Interviewer: A lone tryptophan sits among histidines and acidic residues at this site on the DUF779 domain-containing protein from Nocardia.

The target sequence is MGTHRTHRVDITDRARAVLRSVIDQHGAVLLHQSAGHRDSDSPRCLPIRESSIDRADVLLGNLPWHTEVWISGEQYEHWKHTHLTVDVAEAPGGRASDALEDTRFVIRSRLLTDEEAAALAAGGPPRTGADRLA

The starting design, an 82-residue minibinder, is GREEAEREVRELERLAEEMVREELAGFSEGEREEVRRKLRPSVEFNAGLIRRGRTSLEEAVHHVRLPVLYLKRQVKAERAAQ

Predicted structure:
Amino acid sequence: MGTHRTHRVDITDRARAVLRSVIDQHGAVLLHQSAGHRDSDSPRCLPIRESSIDRADVLLGNLPWHTEVWISGEQYEHWKHTHLTVDVAEAPGGRASDALEDTRFVIRSRLLTDEEAAALAAGGPPRTGADRLA
Amino acid sequence: GREEAEREVRELERLAEEMVREELAGFSEGEREEVRRKLRPSVEFNAGLIRRGRTSLEEAVHHVRLPVLYLKRQVKAERAAQ
């Protein structure tokens, strides 16, 4: 029996397929959730080369293909008790002119279980943008 | 516009109070008041998002409900430890 690892970020099968396609077309990306740019549950999908991680940004976890999921520090303070599942929403009608902007990842959230919260706490504080820059 | 955002903020505040009353109905008034106090930053954060047009009332309500459930769990744990 393998070791169970607590993940605060998961991804649905359909979102995983879309992510694979995005990476095939655009190279490595990350997901960044910030209330300042879009609906609060719709992270941006950004090429790694074009992404800017602030010092207060928090790394929530990794999806397949080393795809990092980041959240702004302000939003993390209000979501740190949650488990997040990355899914996809149907894009609004019309044709895509930029595949990254037309891909609408969404976050579905639930409360962490007591076991999940304890396991995350035992792993220490999450990594932040400050750790990346240091 | 701004007036619609303020109507939604008032509705969020009303629904937050309703959540506390409903979820903690079997608790003491002191316990409910403690939850209200700890919940206030989440309500204010989501109200700010509504004012900036960054969330819907439905999404804001969801993101207030999660901390209510979290705080309820904490209060239950404290009762069990007494």

How do they meet?

Designer: The binder's second helix lies against target Ala35, Glu74, Gln75 and His78, and the following loop hydrogen-bonds to target Ser40. Its third helix passes the target's tryptophan, Trp79, and continues along the stretch from Ser109 to Asp114. All structures and outcomes here are model predictions, so experiments might show different effects on binding.

Interviewer: What happens with L69I and R73I in that third helix?

Designer: The variant underperforms the start badly in silico. Binder Arg73 packs against target Leu111 and Asp114, hydrogen-bonds to the Leu112 backbone and forms a salt bridge with Asp114. Isoleucine keeps none of this. Binder Ile69 gains packing on Leu111, but that probably cannot replace the polar contacts.

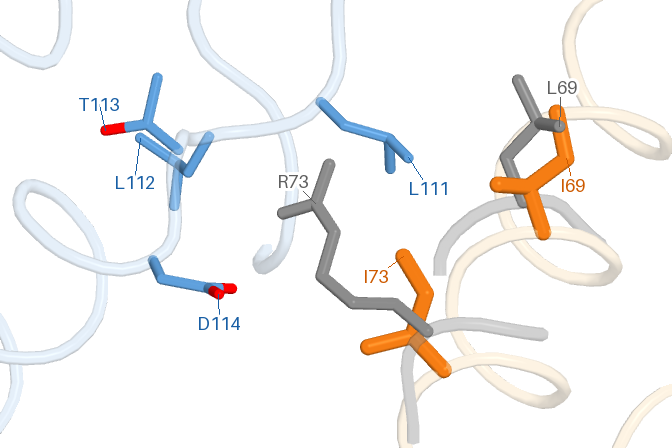
R73I and L69I near target Leu111 and Asp114, with old side chains gray, new ones orange and target residues blue. Here and below, any dashes link polar atoms that lie close in one sampled model; the text follows the consensus of the predictions, so the two can differ.

Interviewer: And R73Y alone?

Designer: It is far inferior by the score. Tyrosine touches and hydrogen-bonds to target Asp114, but the salt bridge, the Leu112 backbone bond and its packing on Leu111 are gone. A neutral donor seems a poor substitute for a positive charge here.

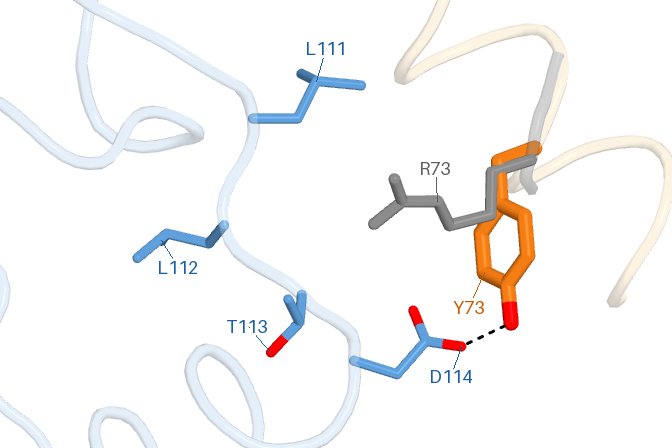
R73Y beside target Leu111, Leu112 and Asp114.

Interviewer: How about F45W in the second helix with R54Y in the loop?

Designer: This pair outperforms the start in silico and becomes the best design so far. Binder Trp45 keeps phenylalanine's contacts with target Glu74, Gln75 and His78 and adds Ala35. Binder Tyr54 gives up arginine's hydrogen bond to the target Gly36 backbone but lies along Ala35 through Arg38, still bonded to Ser40. Broader packing may help, though neither mutation can be credited alone.

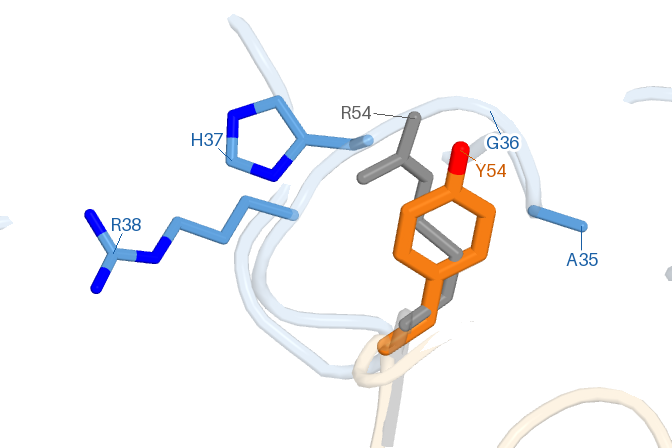
R54Y beside target Ala35, Gly36, His37 and Arg38.

Interviewer: What does L69I with R73Q do to that design?

Designer: It underperforms in silico. Binder Ile69 again packs on target Leu111, while Gln73 only grazes that residue and loses arginine's bonds to Leu112 and Asp114. The missing charge is a plausible cause.

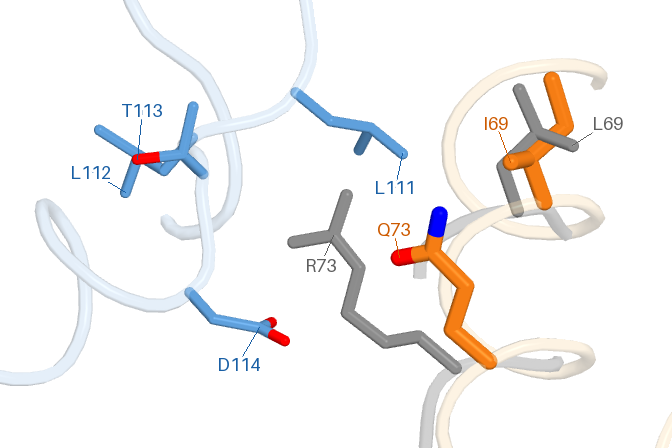
R73Q and L69I near target Leu111, Leu112 and Asp114.

Interviewer: What about W45L?

Designer: By the score it is far inferior. Binder Trp45 spans target Ala35, Glu74, Gln75 and His78, whereas the leucine variant has no reliably predicted placement on the target. I infer that this patch needs a broad aromatic face.

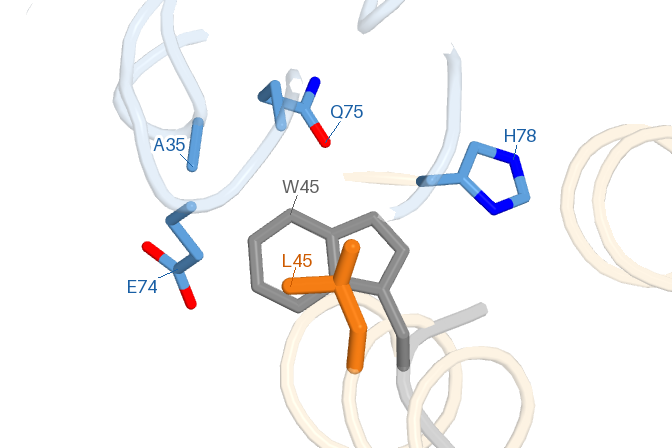
W45L with target Ala35, Glu74, Gln75 and His78.

Interviewer: And the charge reversal E59K, early in the third helix?

Designer: It is superior by the score and is carried forward. Binder Glu59 sits near target Asp39 and Asp41, negative against negative. Lysine replaces that likely repulsion with a salt bridge to Asp39, which apparently outweighs the loss of one hydrogen bond between binder Tyr54 and target Ser40.

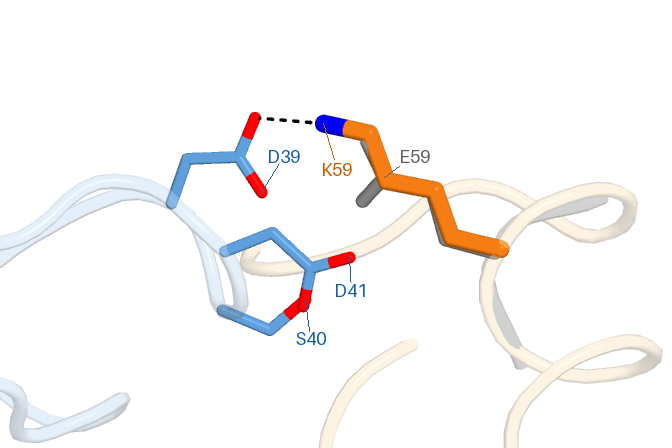
E59K beside target Asp39, Ser40 and Asp41.

Interviewer: How do L66R and R73A fare together?

Designer: They underperform the best design so far by a wide margin in silico. Binder Leu66 normally rests on target Ser109 and Arg110, and binder Arg73 holds Asp114. The variant's position on the target is too uncertain to read contacts from. A positive charge near Arg110 and a lost salt bridge could both contribute.

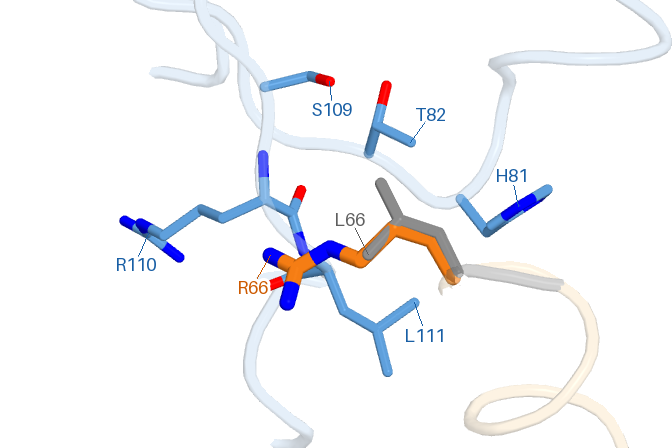
L66R near target Ser109, Arg110 and Leu111, with the variant laid onto the earlier design's pose.

Interviewer: What of S42Y, in the second helix?

Designer: It is level by the score, so serine stays. Binder Ser42 only brushes target His78, while tyrosine packs against both His78 and His81. The added contact brings no evident benefit.

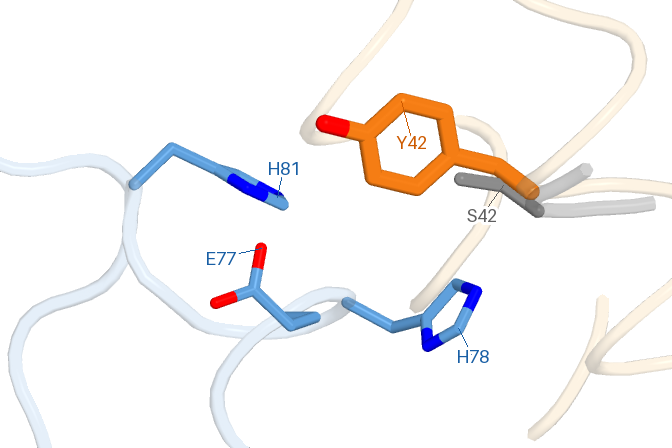
S42Y with target Glu77, His78 and His81.

Interviewer: And L69Q?

Designer: That variant underperforms in silico. Leucine and glutamine both make only marginal contact with target Leu111. Elsewhere, binder His63 loses its hold on target Asp41, while binder Lys59 gains a salt bridge to it. The local contacts do not explain the drop.

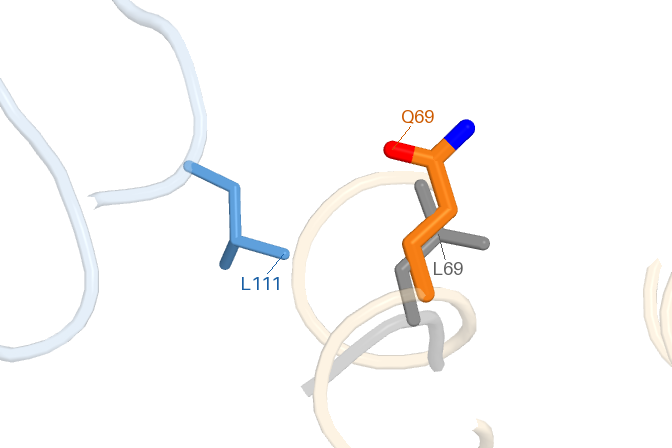
L69Q beside target Leu111.

Interviewer: What comes of K59R with L69D?

Designer: The pair is much inferior by the score. Binder Arg59 forms salt bridges with both target Asp39 and Asp41, where lysine reaches only Asp39. Binder Asp69 still hardly meets target Leu111, and binder Trp45 loses contact with target Glu74. Since glutamine also costs something at 69, I suspect the aspartate, which is polar and poor at forming helices, but it is not isolated.

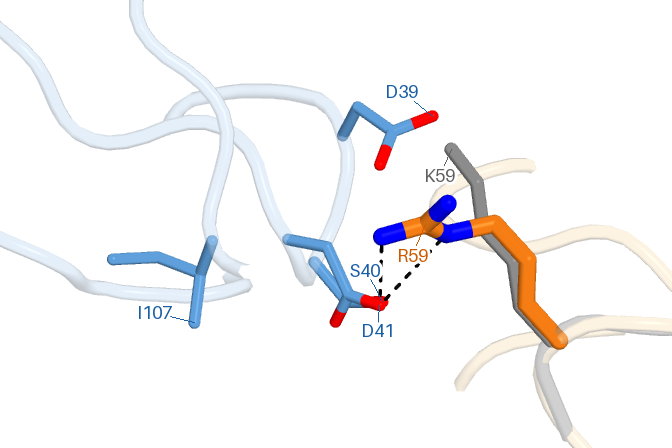
K59R with target Asp39, Ser40, Asp41 and Ile107.

Interviewer: What about G30A and W45F?

Designer: The variant performs comparably in silico and is not kept. Binder position 30 has no stable target contact with either residue. Phe45 covers target Glu74, Gln75 and His78 as tryptophan does, and also touches Ala35. Either aromatic seems to serve.

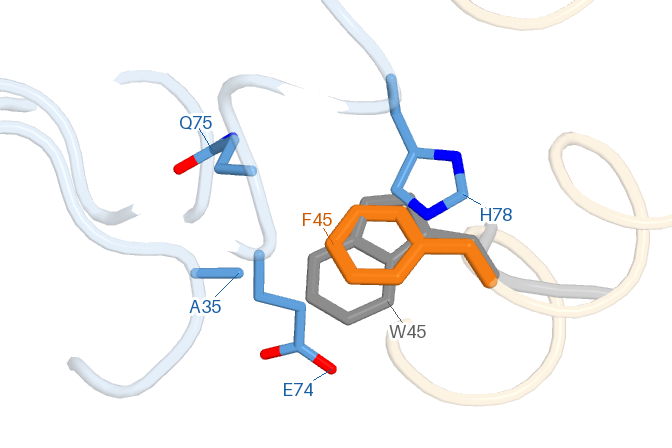
W45F against target Ala35, Glu74, Gln75 and His78.

Interviewer: And L66Y?

Designer: It underperforms heavily in silico. Tyrosine extends leucine's contacts with target Ser109 and Arg110 to Thr82 and Leu111, and hydrogen-bonds to the Ser109 backbone. However, binder His62 loses its own bond to that backbone, and binder Tyr70 loses its packing on Leu111. The large ring seems to gain contacts at its neighbours' expense.

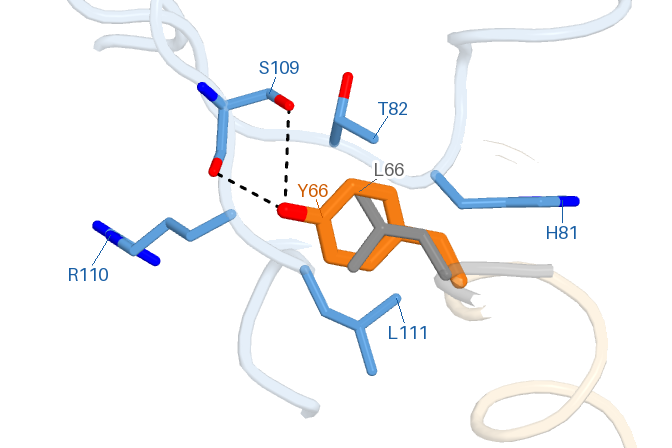
L66Y among target Thr82, Ser109, Arg110 and Leu111.

Interviewer: How does L49Y with R73H compare?

Designer: It is far inferior by the score. In the second helix, binder Tyr49 keeps leucine's contact with target Ala35 and adds Ser40. Binder His73 hydrogen-bonds to target Asp114 but lacks arginine's salt bridge and Leu112 backbone bond, and binder His63 loses a hydrogen bond to target Trp79. The mostly neutral histidine recalls R73Y, though Tyr49 may share responsibility.

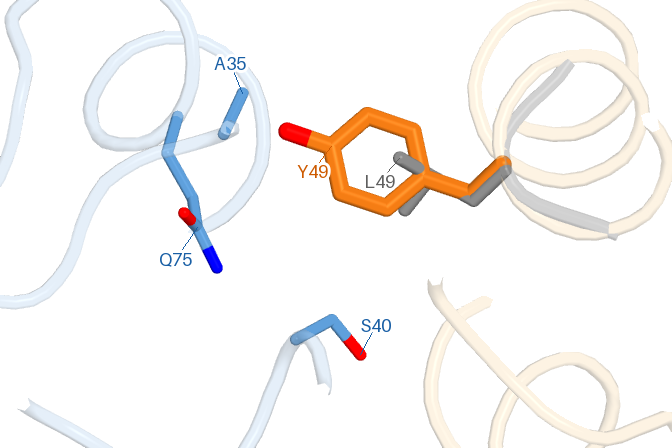
L49Y with target Ala35, Ser40 and Gln75.

Interviewer: What happens with Y54V and P67K?

Designer: Together they outperform the best design so far in silico, and both are kept. Binder Val54 gives up tyrosine's packing on target Ala35 and Gly36 but retains the backbone-to-backbone bond with Ser40. Binder Pro67 has no persistent contact at this stage, and lysine just skims target His81. The contacts do not account for the gain. Removing a proline from within the third helix may steady it, but that is conjecture.

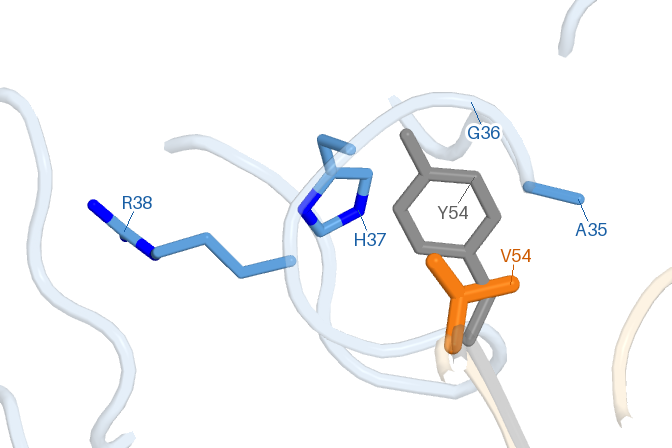
Y54V beside target Ala35, Gly36, His37 and Arg38.

Interviewer: And R73K?

Designer: By the score it is about equal, and arginine stays. Lysine loses the hydrogen bond to the target Leu112 backbone but preserves the Asp114 salt bridge and packing on Leu111. That suggests a long, positive side chain matters more than the backbone bond.

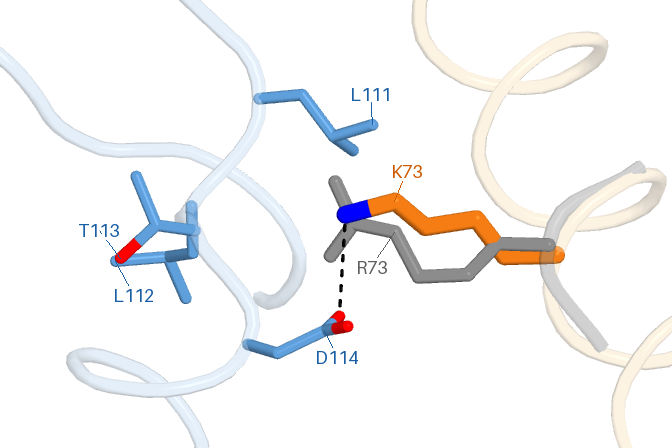
R73K near target Leu111, Leu112 and Asp114.

Interviewer: What if L66K accompanies R73K?

Designer: The combination is inferior by the score. Binder Lys66 packs on target Thr82, Ser109 and Arg110, as leucine now does, and hydrogen-bonds to Ser109. But binder His62 loses both its bonds to Ser109, and binder Tyr70 and Lys73 no longer pack on target Leu111. Because R73K alone changes little, L66K is the likely cause.

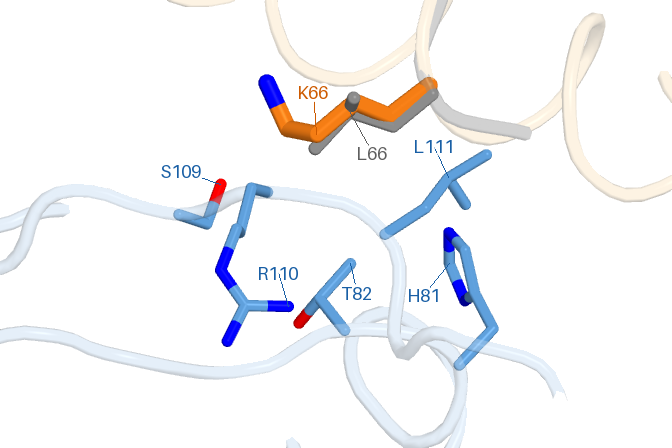
L66K among target Thr82, Ser109, Arg110 and Leu111.

Interviewer: How about R32K with V54N?

Designer: They roughly tie with the best design so far in silico and are not adopted. Binder position 32 makes no lasting target contact either way. Asn54 adds a hydrogen bond to the target Ala35 backbone and, like valine, bonds to Ser40 through its own backbone. That bond needs no particular side chain, which may explain the tolerance.

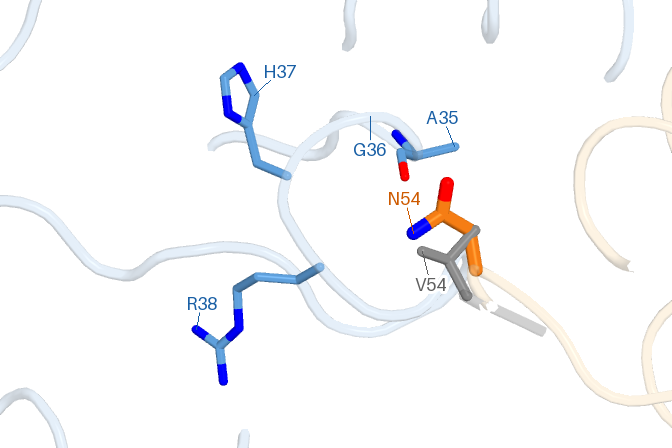
V54N beside target Ala35, Gly36, His37 and Arg38.

Interviewer: And L66I with Y70F?

Designer: The score is essentially unchanged, so neither is kept. Binder Ile66 stays on target Ser109 and Arg110, trading Thr82 for Leu111. Binder Phe70 packs on target His81 and Leu111 just as tyrosine does, so the hydroxyl looks dispensable.

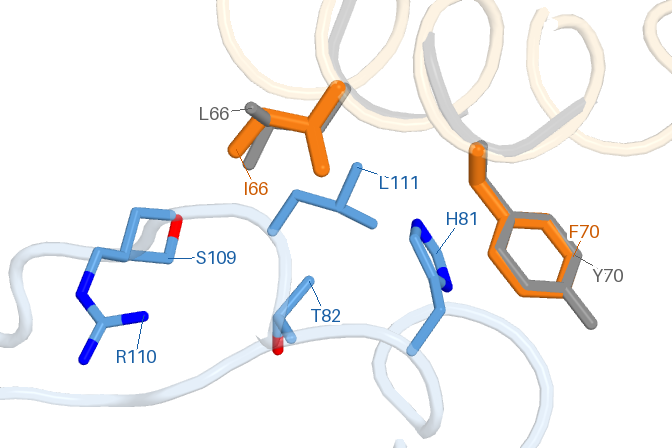
L66I and Y70F with target His81, Ser109, Arg110 and Leu111.

Interviewer: What do H63F and L66V give?

Designer: This variant underperforms in silico. Binder Phe63 keeps histidine's packing on target Trp79 but cannot hydrogen-bond to Asp41. The shorter Val66 leaves target Thr82, Ser109 and Arg110 and meets only Leu111. Either loss could matter, despite new contacts elsewhere, including a salt bridge from binder Lys59 to target Asp41.

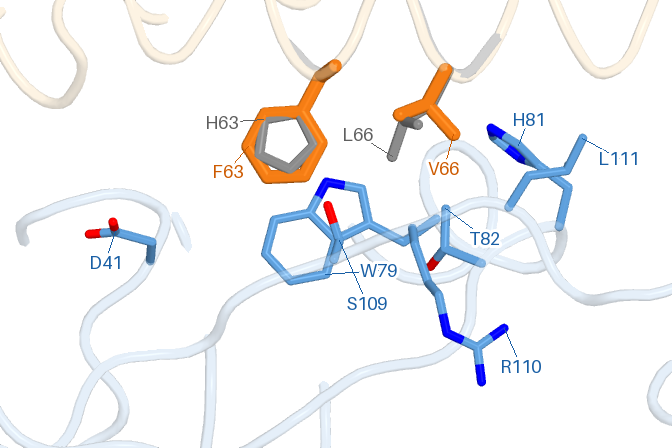
L66V and H63F near target Asp41, Trp79, Ser109 and Leu111.

Interviewer: Which design is best overall?

Designer: The one carrying F45W, R54V, E59K and P67K relative to the start. It is far superior to the start by the score, and its interface is predicted with confidence.

Its sequence is GREEAEREVRELERLAEEMVREELAGFSEGEREEVRRKLRPSVEWNAGLIRRGVTSLEKAVHHVRLKVLYLKRQVKAERAAQ

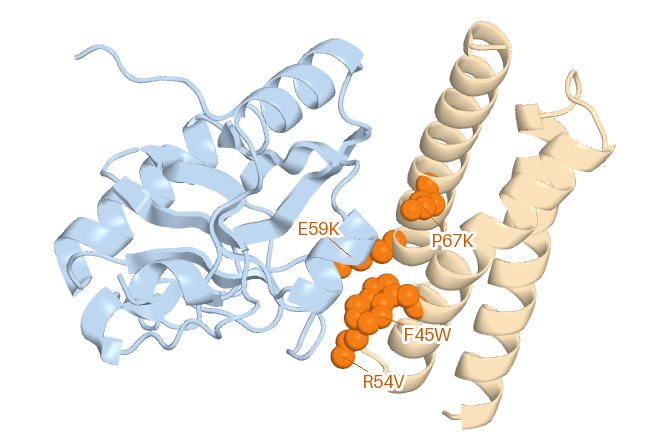
The final complex, with the target pale blue, the binder pale orange and side chains that differ from the start as orange spheres.

Interviewer: So what does this target want from a binder?

Designer: The predictions favor positive charges facing its aspartates: lysine at binder position 59 for target Asp39, and arginine or lysine at 73 for Asp114. They favor tryptophan or phenylalanine at 45 against target Glu74, Gln75 and His78, leucine or isoleucine at 66 on Ser109 and Arg110, and an aromatic at 70 on His81 and Leu111.

The modelled interface also uses binder His62 bonded to target Ser109, and binder His63 against target Asp41 and Trp79. Binder Leu49 rests on target Ala35, while binder Thr55 and the backbone at 54 hold target Ser40, leaving the side chain at 54 fairly free.

The predictions argue against an acid at binder position 59, a neutral residue at 73, leucine at 45, a bulky or charged residue at 66 and a polar one at 69. Proline at 67 may also be worth avoiding. Added contacts are no guarantee of better predicted binding, especially when they displace those of neighbouring residues.